# Editing a minibinder against the flagellar protein FliJ

The surface covered by this binder ran along a helical stretch of FliJ, a flagellar protein from Sphingomonadales. It began at a short loop, crossed a patch of aromatic and aliphatic side chains, and continued into a more polar region. The binder, 63 residues long, met it with two helices.

Target sequence, possibly one domain of the protein: MASQGELAEAQAATGKAQARLVEQEREIATKEGEVASLLAADALDFAGWRIALAVLGDLSTIGEIVTAETRDCERQEAERREQWRQEYAREEQATALLRKISRRMAEKRDDAAMLEVTSLHPRSDRSEA

Starting binder sequence: MSEDKDVSPEEIEEKREELMELMKKLEEAPEEEKKELAEEIAPKDFQLNKQIAREGYKRAAEQ

Co-folded model of the target and the binder:
């Protein structure tokens, strides 16, 4: 239960980080195109170029941070998935053991009940008839 | 790919100084030279910002 909740939280964090990364990459591509357009013009609009370059620099910085955070989320998710898998396997082994024990107890109960029935109706005389 | 590799703090400082020199040249350059300088500055500025952010994140993770 607890490790399943931790895995779900890690999966949600990874998804949010990945979505943020996609959006950040889109914004970078857009601004890169603006810088390229400014540089392709016959006369450079210096004020426009400086603003676009400053914005692209800010986006580049954010992009590196978001990328690193996304990789951290992915690593944590993998760790939680392994923990969940190990916990699940231990619980299945314990359940299988309990079923085996319960089966043996039921078999002993049935054996005892059969012995009582046999003692009320002596079997050895009838089986040889 | 090579421009995305981690660089040493010493290399970052060298690149920062180079970029500052290029910006000074751009401000002082005659109009016919400004476009060529801007074309050199833009990709270098972009890559330097990535390297600075990457170094900053790395140092924070070590704490």
């Amino acid at each position: 239960m607890a490790s399943q909740g931790e895995l779900a939280e890690a999966q949600a964090a990874t998804g949010k980080a990945q979505a943020r990364l996609v959006e950040q990459e889109r914004e970078i591509a857009t601004k890169e195109g603006e810088v390229a357009s400014l540089l392709a013009a016959d006369a450079l609009d210096f004020a426009g170029w400086r603003i676009a370059l400053a914005v692209l620099g800010d986006l580049s910085t954010i992009g590196e941070i978001v990328t690193a955070e996304t990789r951290d989320c992915e690593r944590q998710e993998a760790e939680r998935r392994e923990q969940w898998r190990q916990e699940y396997a231990r619980e299945e082994q314990a359940t299988a053991l309990l079923r085996k024990i319960s089966r043996r107890m039921a078999e002993k109960r049935d054996d005892a009940a059969m012995l009582e029935v046999t003692s009320l109706h002596p079997r050895s005389d009838r089986s040889e008839a | 790919m090579s421009e995305d590799k981690d660089v040493s703090p010493e290399e970052i400082e060298e690149k920062r100084e180079e970029l500052m020199e290029l910006m000074k040249k751009l401000e002082e350059a005659p109009e016919e030279e400004k476009k060529e300088l801007a074309e050199e500055i833009a990709p270098k500025d972009f890559q330097l910002n990535k390297q600075i952010a990457r170094e900053g994140y790395k140092r924070a993770a070590e704490q």

All structures and binding outcomes here were predicted by a model, and none was measured in an assay. Each candidate was made from, and compared with, the best design up to that point, called the parent sequence. Edits always refer to the binder.

## The polar region and the binder's second helix

The first candidate was Leu19Val + Ala53Ser. Leu19, in the first helix, had no steady contact with FliJ, while Ala53, in the second, rested against target Thr61 and Glu64. Introducing the pair raised predicted binding greatly, and this became the parent sequence. Val19 also stayed clear of the target, but Ser53 hydrogen-bonded to target Asp58, a natural partner for a hydroxyl. The pose shifted too: binder Met23, Glu31 and Ala42 gained contacts with target Phe46, Leu44 and Leu53 respectively, while a few others were lost. This candidate alone could not apportion the credit.

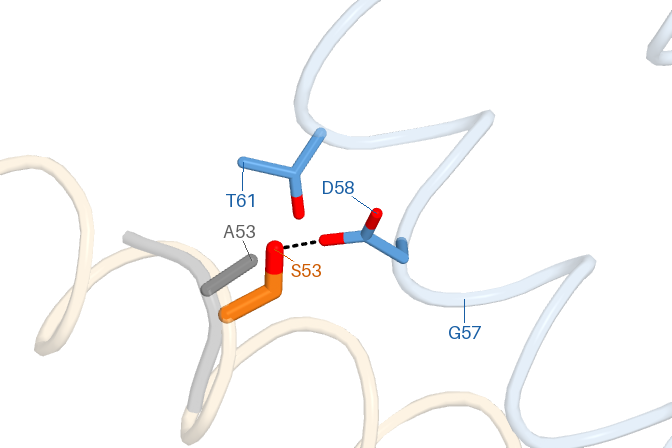
Ala53Ser near target Gly57, Asp58 and Thr61, with the old binder laid onto the new pose, the old side chain gray, the new one orange and target residues blue. Throughout, dashed lines are the polar contacts of just the one model drawn; some don't hold up in repeat predictions, and the text doesn't count them.

Lys50Leu changed a second-helix lysine that lay along target Gly57 and Ser60, made a backbone hydrogen bond with Thr61 and formed a salt bridge with Glu64. Predicted affinity decreased relative to the parent sequence. Leucine kept only contacts with target Ser60 and Thr61, suggesting that this acidic neighborhood suited a long, positive side chain better.

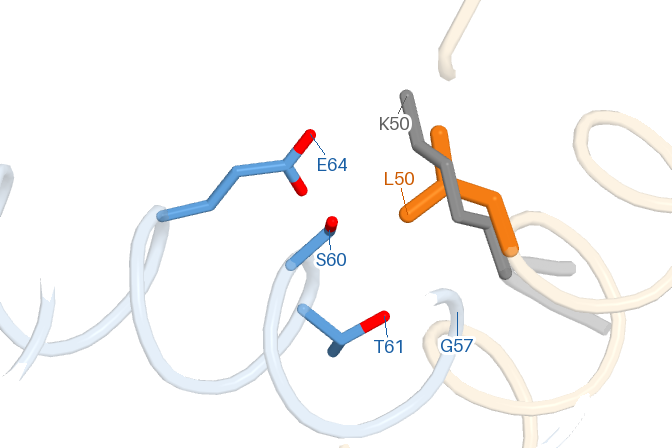
Lys50Leu with target Gly57, Ser60, Thr61 and Glu64.

Ala42Ile + Ser53Arg enlarged two second-helix residues, one touching target Leu53 and the other bonded to target Asp58. The computed binding verdict was unfavorable. The binder adopted a different pose, with Ile42 against target Val35 and Leu39, and Arg53 against target Ile28 and Gly63. One or both larger side chains may have fitted poorly in the earlier arrangement.

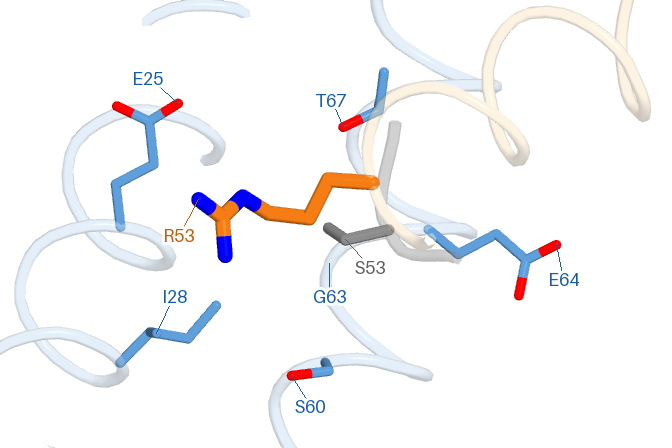
Ser53Arg near target Ile28, Gly63 and Glu64, with the old binder laid onto the new pose.

Asp45Phe + Arg54Ser removed two charges from the same helix. Asp45 had touched target Leu53, and Arg54 had contacted target Thr61 and paired with Glu64. These edits lowered predicted binding sharply, and the model could not place the binder with confidence. Losing the salt bridge or adding a bulky ring could each have contributed.

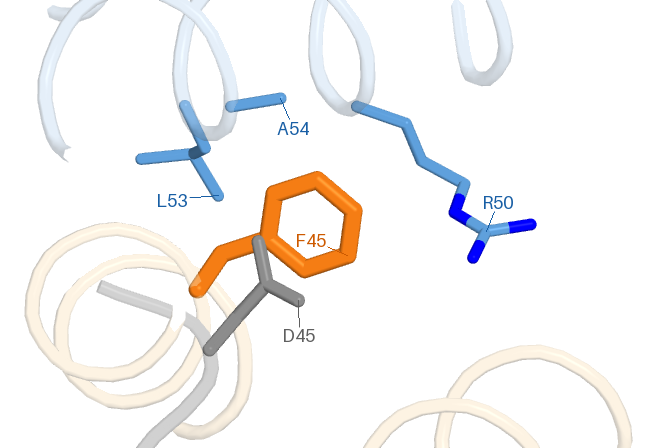
Asp45Phe near target Arg50, Leu53 and Ala54, with the candidate laid onto the earlier pose.

## The aromatic patch

Glu27Ile + Ala38Pro altered a first-helix residue lying against target Phe46 and a second-helix residue against target Trp49. Modelled affinity fell steeply, and no reliable pose emerged. Proline lacks the backbone NH needed for helical hydrogen bonding, making it a plausible cause, though it was not tested alone.

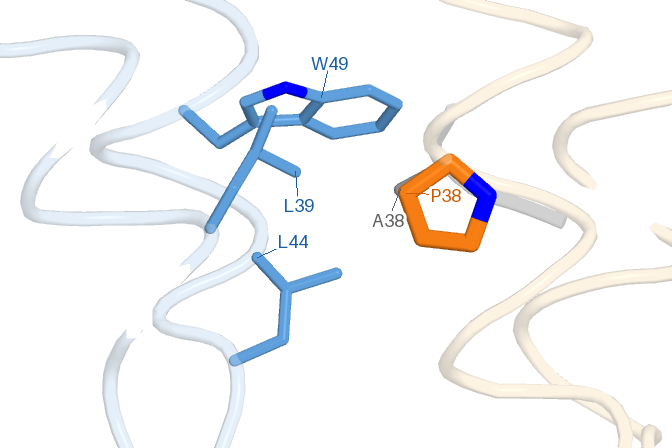
Ala38Pro with target Leu39, Leu44 and Trp49.

Glu27Gln replaced the acid beside target Phe46 with an amide of similar size. The predicted verdict was favorable, and the edit joined the parent sequence. Gln27 touched the same ring, so the contacts did not explain the gain. A neutral group may simply have been easier to hold against a nonpolar surface.

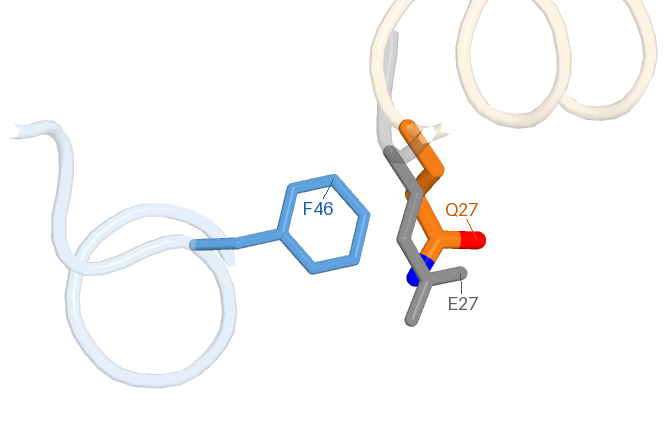
Glu27Gln with target Phe46.

## The middle of the contact surface

Asn49Gln lengthened a second-helix residue that hydrogen-bonded to the backbone of target Leu53 and touched Ala54. Introducing it reduced predicted binding. Gln49 kept the Ala54 contact but lost the hydrogen bond, perhaps because the extra methylene carried its amide too far. Farther off, binder Glu31 lost its contacts with target Ala43 and Leu44.

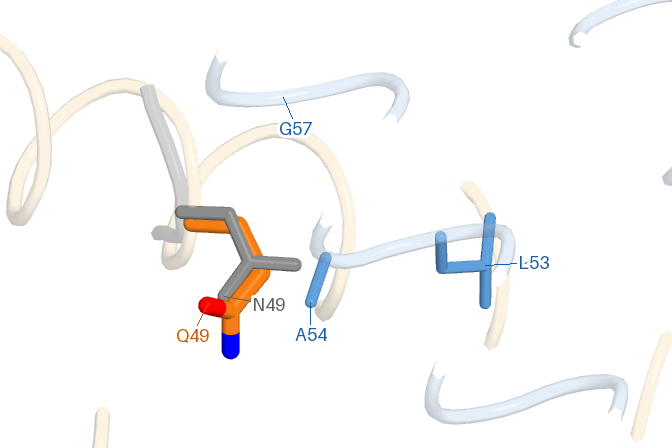
Asn49Gln with target Leu53, Ala54 and Gly57.

Asp45Tyr put an aromatic ring where the aspartate met target Leu53. Computed affinity dropped far below that of the parent sequence, and the binder's placement became uncertain. Although a neighboring leucine might seem to invite a ring, target Arg50 was also close and plausibly favored a compact acid.

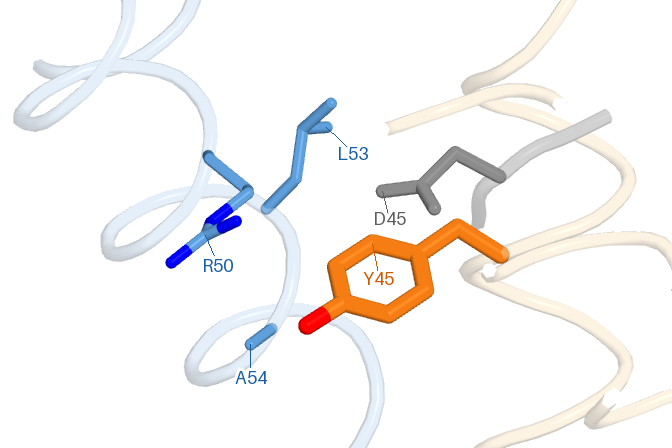
Asp45Tyr with target Arg50, Leu53 and Ala54.

Ser53Ala restored the original residue in place of the serine that bonded to target Asp58 and touched Thr61. The binding verdict, as predicted, was unfavorable. Alanine retained the Thr61 contact but could not make the hydrogen bond. This single reversal supported a contribution from the hydroxyl to the first candidate's gain.

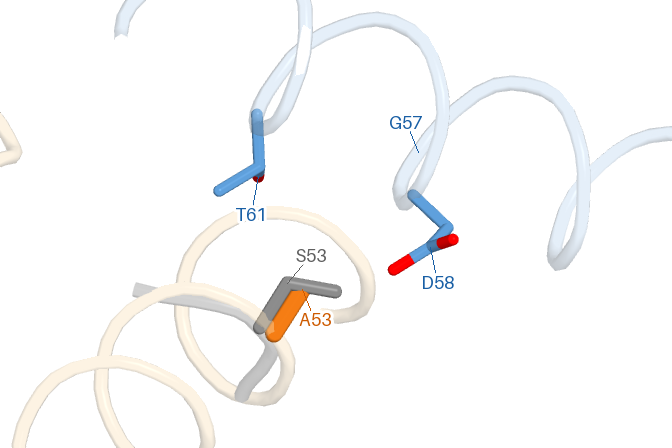
Ser53Ala with target Gly57, Asp58 and Thr61.

## The target's loop and nearby helices

Lys34Arg + Ser53Ala combined that reversal beside target Asp58 with an edit to a second-helix lysine that only grazed target Leu44. Together they weakened predicted binding severely, leaving no dependable pose. The fall exceeded that for Ser53Ala alone, so arginine apparently added a cost in this combination, which the lysine's faint contact did not explain.

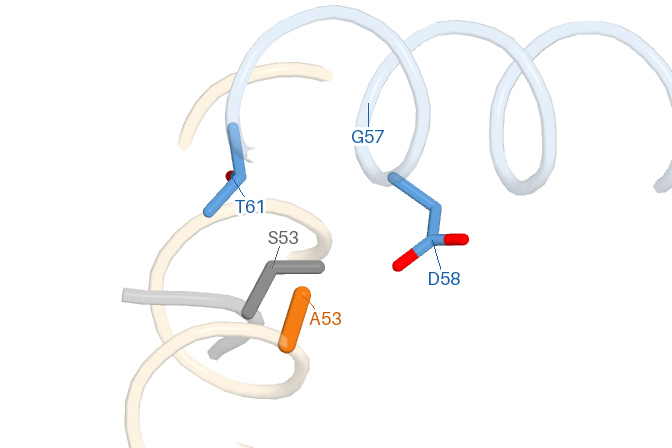
Ser53Ala, one edit of the pair, with target Gly57, Asp58 and Thr61.

In Gln27Ile + Glu31Trp, the old glutamine touched target Phe46, while the glutamate, early in the second helix, touched target Ala43 and hydrogen-bonded to the Leu44 backbone. Expected affinity decreased markedly, and the model settled on no clear arrangement. Tryptophan may have disrupted the loop contact, but Ile27 had now appeared in two poorly predicted pairs and remained a suspect too.

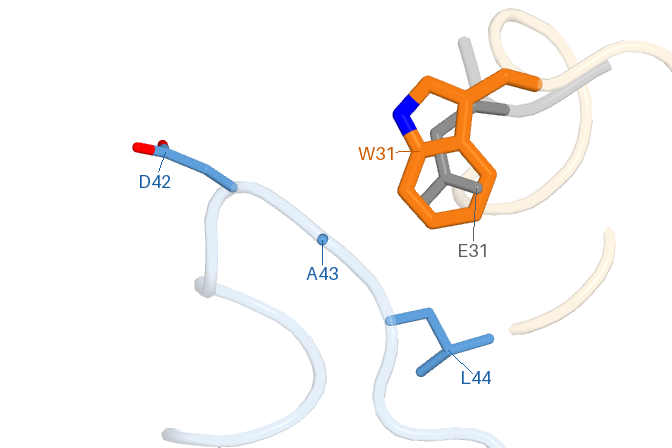
Glu31Trp with target Asp42, Ala43 and Leu44.

Ala42Gly removed the methyl group that lay against target Leu53. The modelled verdict was favorable, and Gly42 was carried into the parent sequence. Glycine only brushed target Trp49 and Leu53. It usually destabilizes a helix, but here the extra room may have let the two proteins settle together, a reading consistent with the earlier result for the pair containing Ile42.

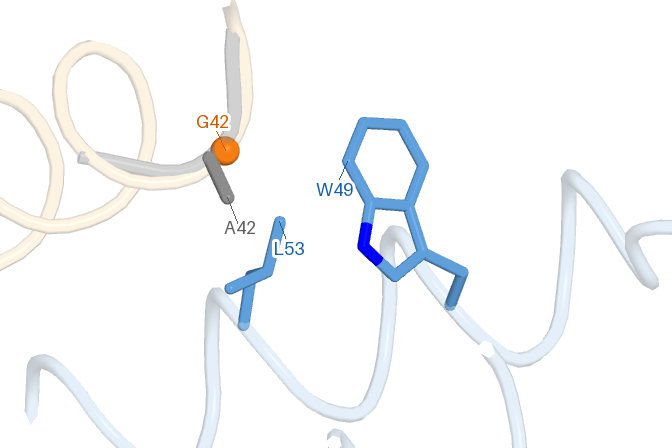
Ala42Gly with target Trp49 and Leu53.

## Along the binder's second helix

Arg54His + Tyr57Arg changed the arginine paired with target Glu64 and a tyrosine that now covered target Thr61, Ile62 and Ile65. Introducing both cut predicted binding drastically, and no trustworthy pose was found. Histidine is shorter than arginine and usually neutral, while the new arginine brought charge to a largely nonpolar spot. Either could have been responsible.

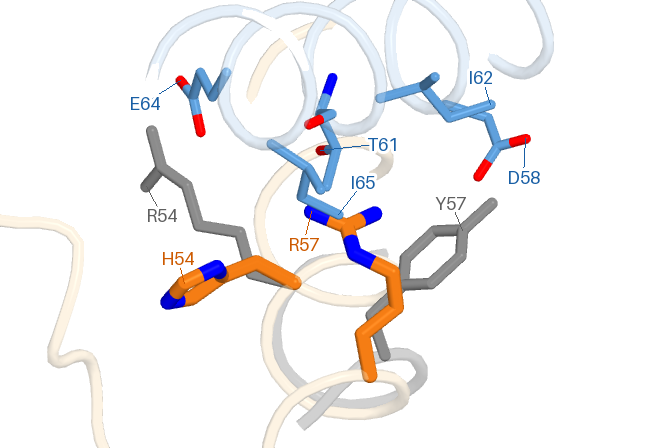
Arg54His + Tyr57Arg near target Thr61, Ile62, Glu64 and Ile65, with the candidate laid onto the earlier pose.

Asp45Thr edited an aspartate that, in the current parent sequence, formed a salt bridge with target Arg50 as well as touching Leu53. Predicted affinity decreased sharply, and the binder could not be positioned reliably. Because threonine is small, bulk alone could not account for the results here. Phenylalanine, tyrosine and threonine all lacked the negative charge, the likeliest common cause.

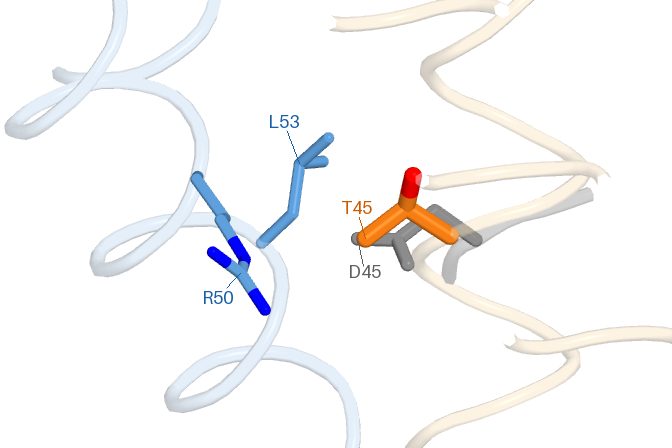
Asp45Thr with target Arg50 and Leu53.

Asn49Gln was then tried with Gly42 present, the asparagine still bonding to the backbone of target Leu53 and touching Ala54. The computed verdict was about neutral, and the parent sequence stayed unchanged. Glutamine again kept only the Ala54 contact, but this time the loss of Glu31's loop contacts did not recur. The hydrogen bond's value therefore seemed modest and dependent on context.

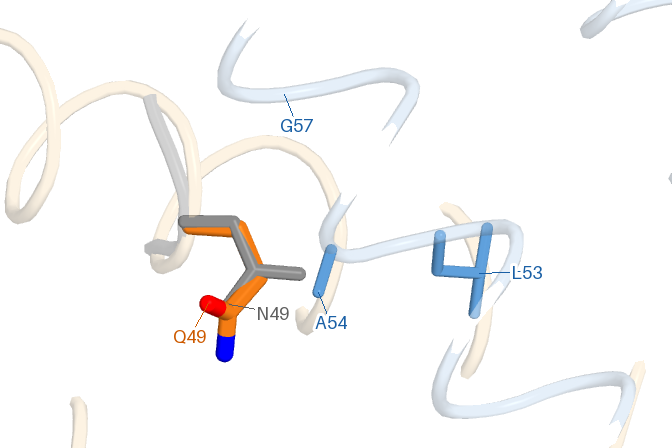
Asn49Gln in the Gly42 background, with target Leu53, Ala54 and Gly57.

Phe46Thr + Tyr57Met removed two of the binder's rings. Its Phe46 had spread over target Leu56, Gly57 and Ser60, and its Tyr57 over target Thr61, Ile62 and Ile65. The pair lowered predicted binding substantially. Thr46 scarcely reached target Leu56 and Ser60, and Met57 lay against target Glu64 and Ile65. Binder Lys50 gained contact with target Glu64, but the bridge from Asp45 to target Arg50 disappeared. Reduced nonpolar coverage probably mattered, though neither edit was isolated.

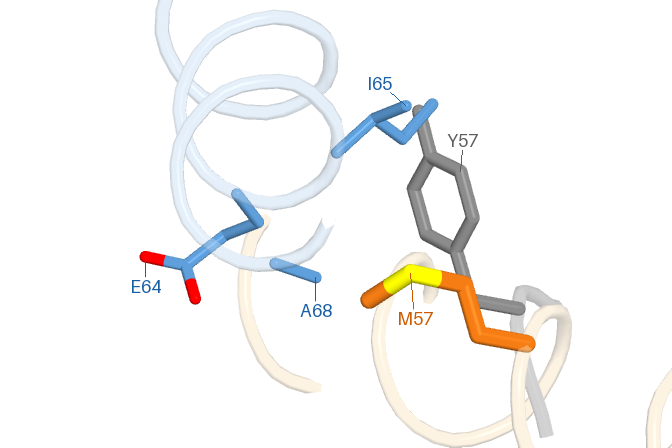
Tyr57Met near target Glu64, Ile65 and Ala68, with the old binder laid onto the new pose.

## Where the loop meets the aromatic patch

Lys35Pro + Ala38Ile replaced a second-helix lysine that hydrogen-bonded to the backbone of target Ala41 and the alanine against target Trp49. Modelled affinity was far lower than for the parent sequence. Ile38 touched both target Leu44 and Trp49, but Pro35 made no steady contact. The missing hydrogen bond, helix strain from proline or crowding by isoleucine may have outweighed the added contact.

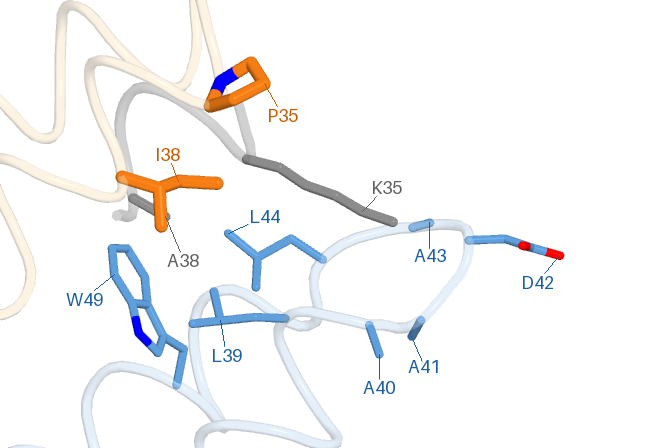
Lys35Pro + Ala38Ile with target Ala41, Leu44, Trp49 and neighboring residues.

Leu26Phe + Lys35Arg enlarged a first-helix leucine nestled among target Leu44, Phe46 and Trp49, along with the lysine bonded to target Ala41. The predicted verdict was strongly unfavorable. Arg35 bonded to the backbones of target Leu39 and Ala41, yet Phe26 no longer touched Trp49. Binder Met23 and Gln27 also lost contacts with the aromatic patch, and Asn49 lost its hydrogen bond. The rigid ring may have displaced the first helix, although arginine could have played a part.

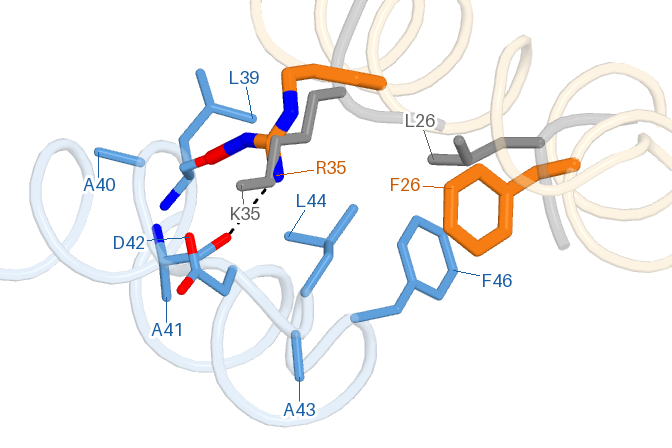
Leu26Phe + Lys35Arg with target Leu39, Ala41, Leu44 and Phe46.

## The interface as a whole

The best design carried Leu19Val, Glu27Gln, Ala42Gly and Ala53Ser. It was predicted to bind far better than the starting design, with a confidently modelled interface.

Final binder sequence: MSEDKDVSPEEIEEKREEVMELMKKLQEAPEEEKKELAEEIGPKDFQLNKQISREGYKRAAEQ

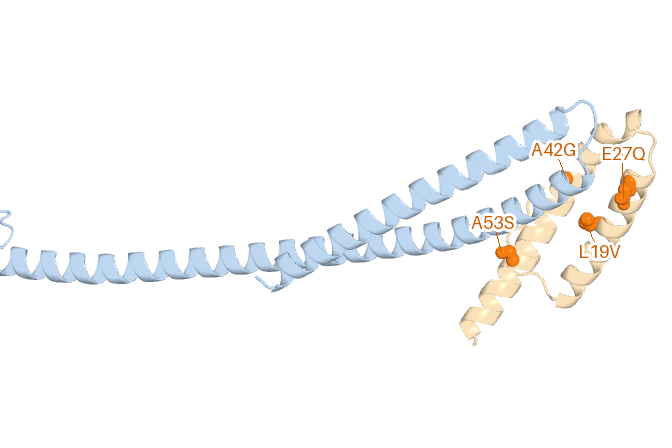
The final complex, with the target pale blue, the binder pale orange and side chains that differ from the start as orange spheres.

Around target Leu44, Phe46 and Trp49, the predictions favored a nonpolar surface built from binder Met23, Leu26, Ala38 and Ile41, with neutral Gln27 at its edge and minimal bulk at position 42. Binder Glu31 and Lys35 met the target's loop. Farther along, binder Phe46 and Tyr57 supplied broad rings over the target helix, though several of these positions were edited only in pairs or not at all.

The clearest predicted preferences were polar: an acid at binder position 45 for target Arg50, a small hydroxyl at 53 for target Asp58, and a positive side chain at 50 for target Glu64, which Arg54 also engaged. Asparagine at binder position 49 did at least as well as glutamine. Binder Asp4 remained near the like charge of target Glu64, an untested possible weakness.

The predictions argued against giving up the salt bridges and, less directly, against helical prolines, removing both rings or enlarging closely fitted residues. What they favored on this surface was a close fit with well-matched polar partners.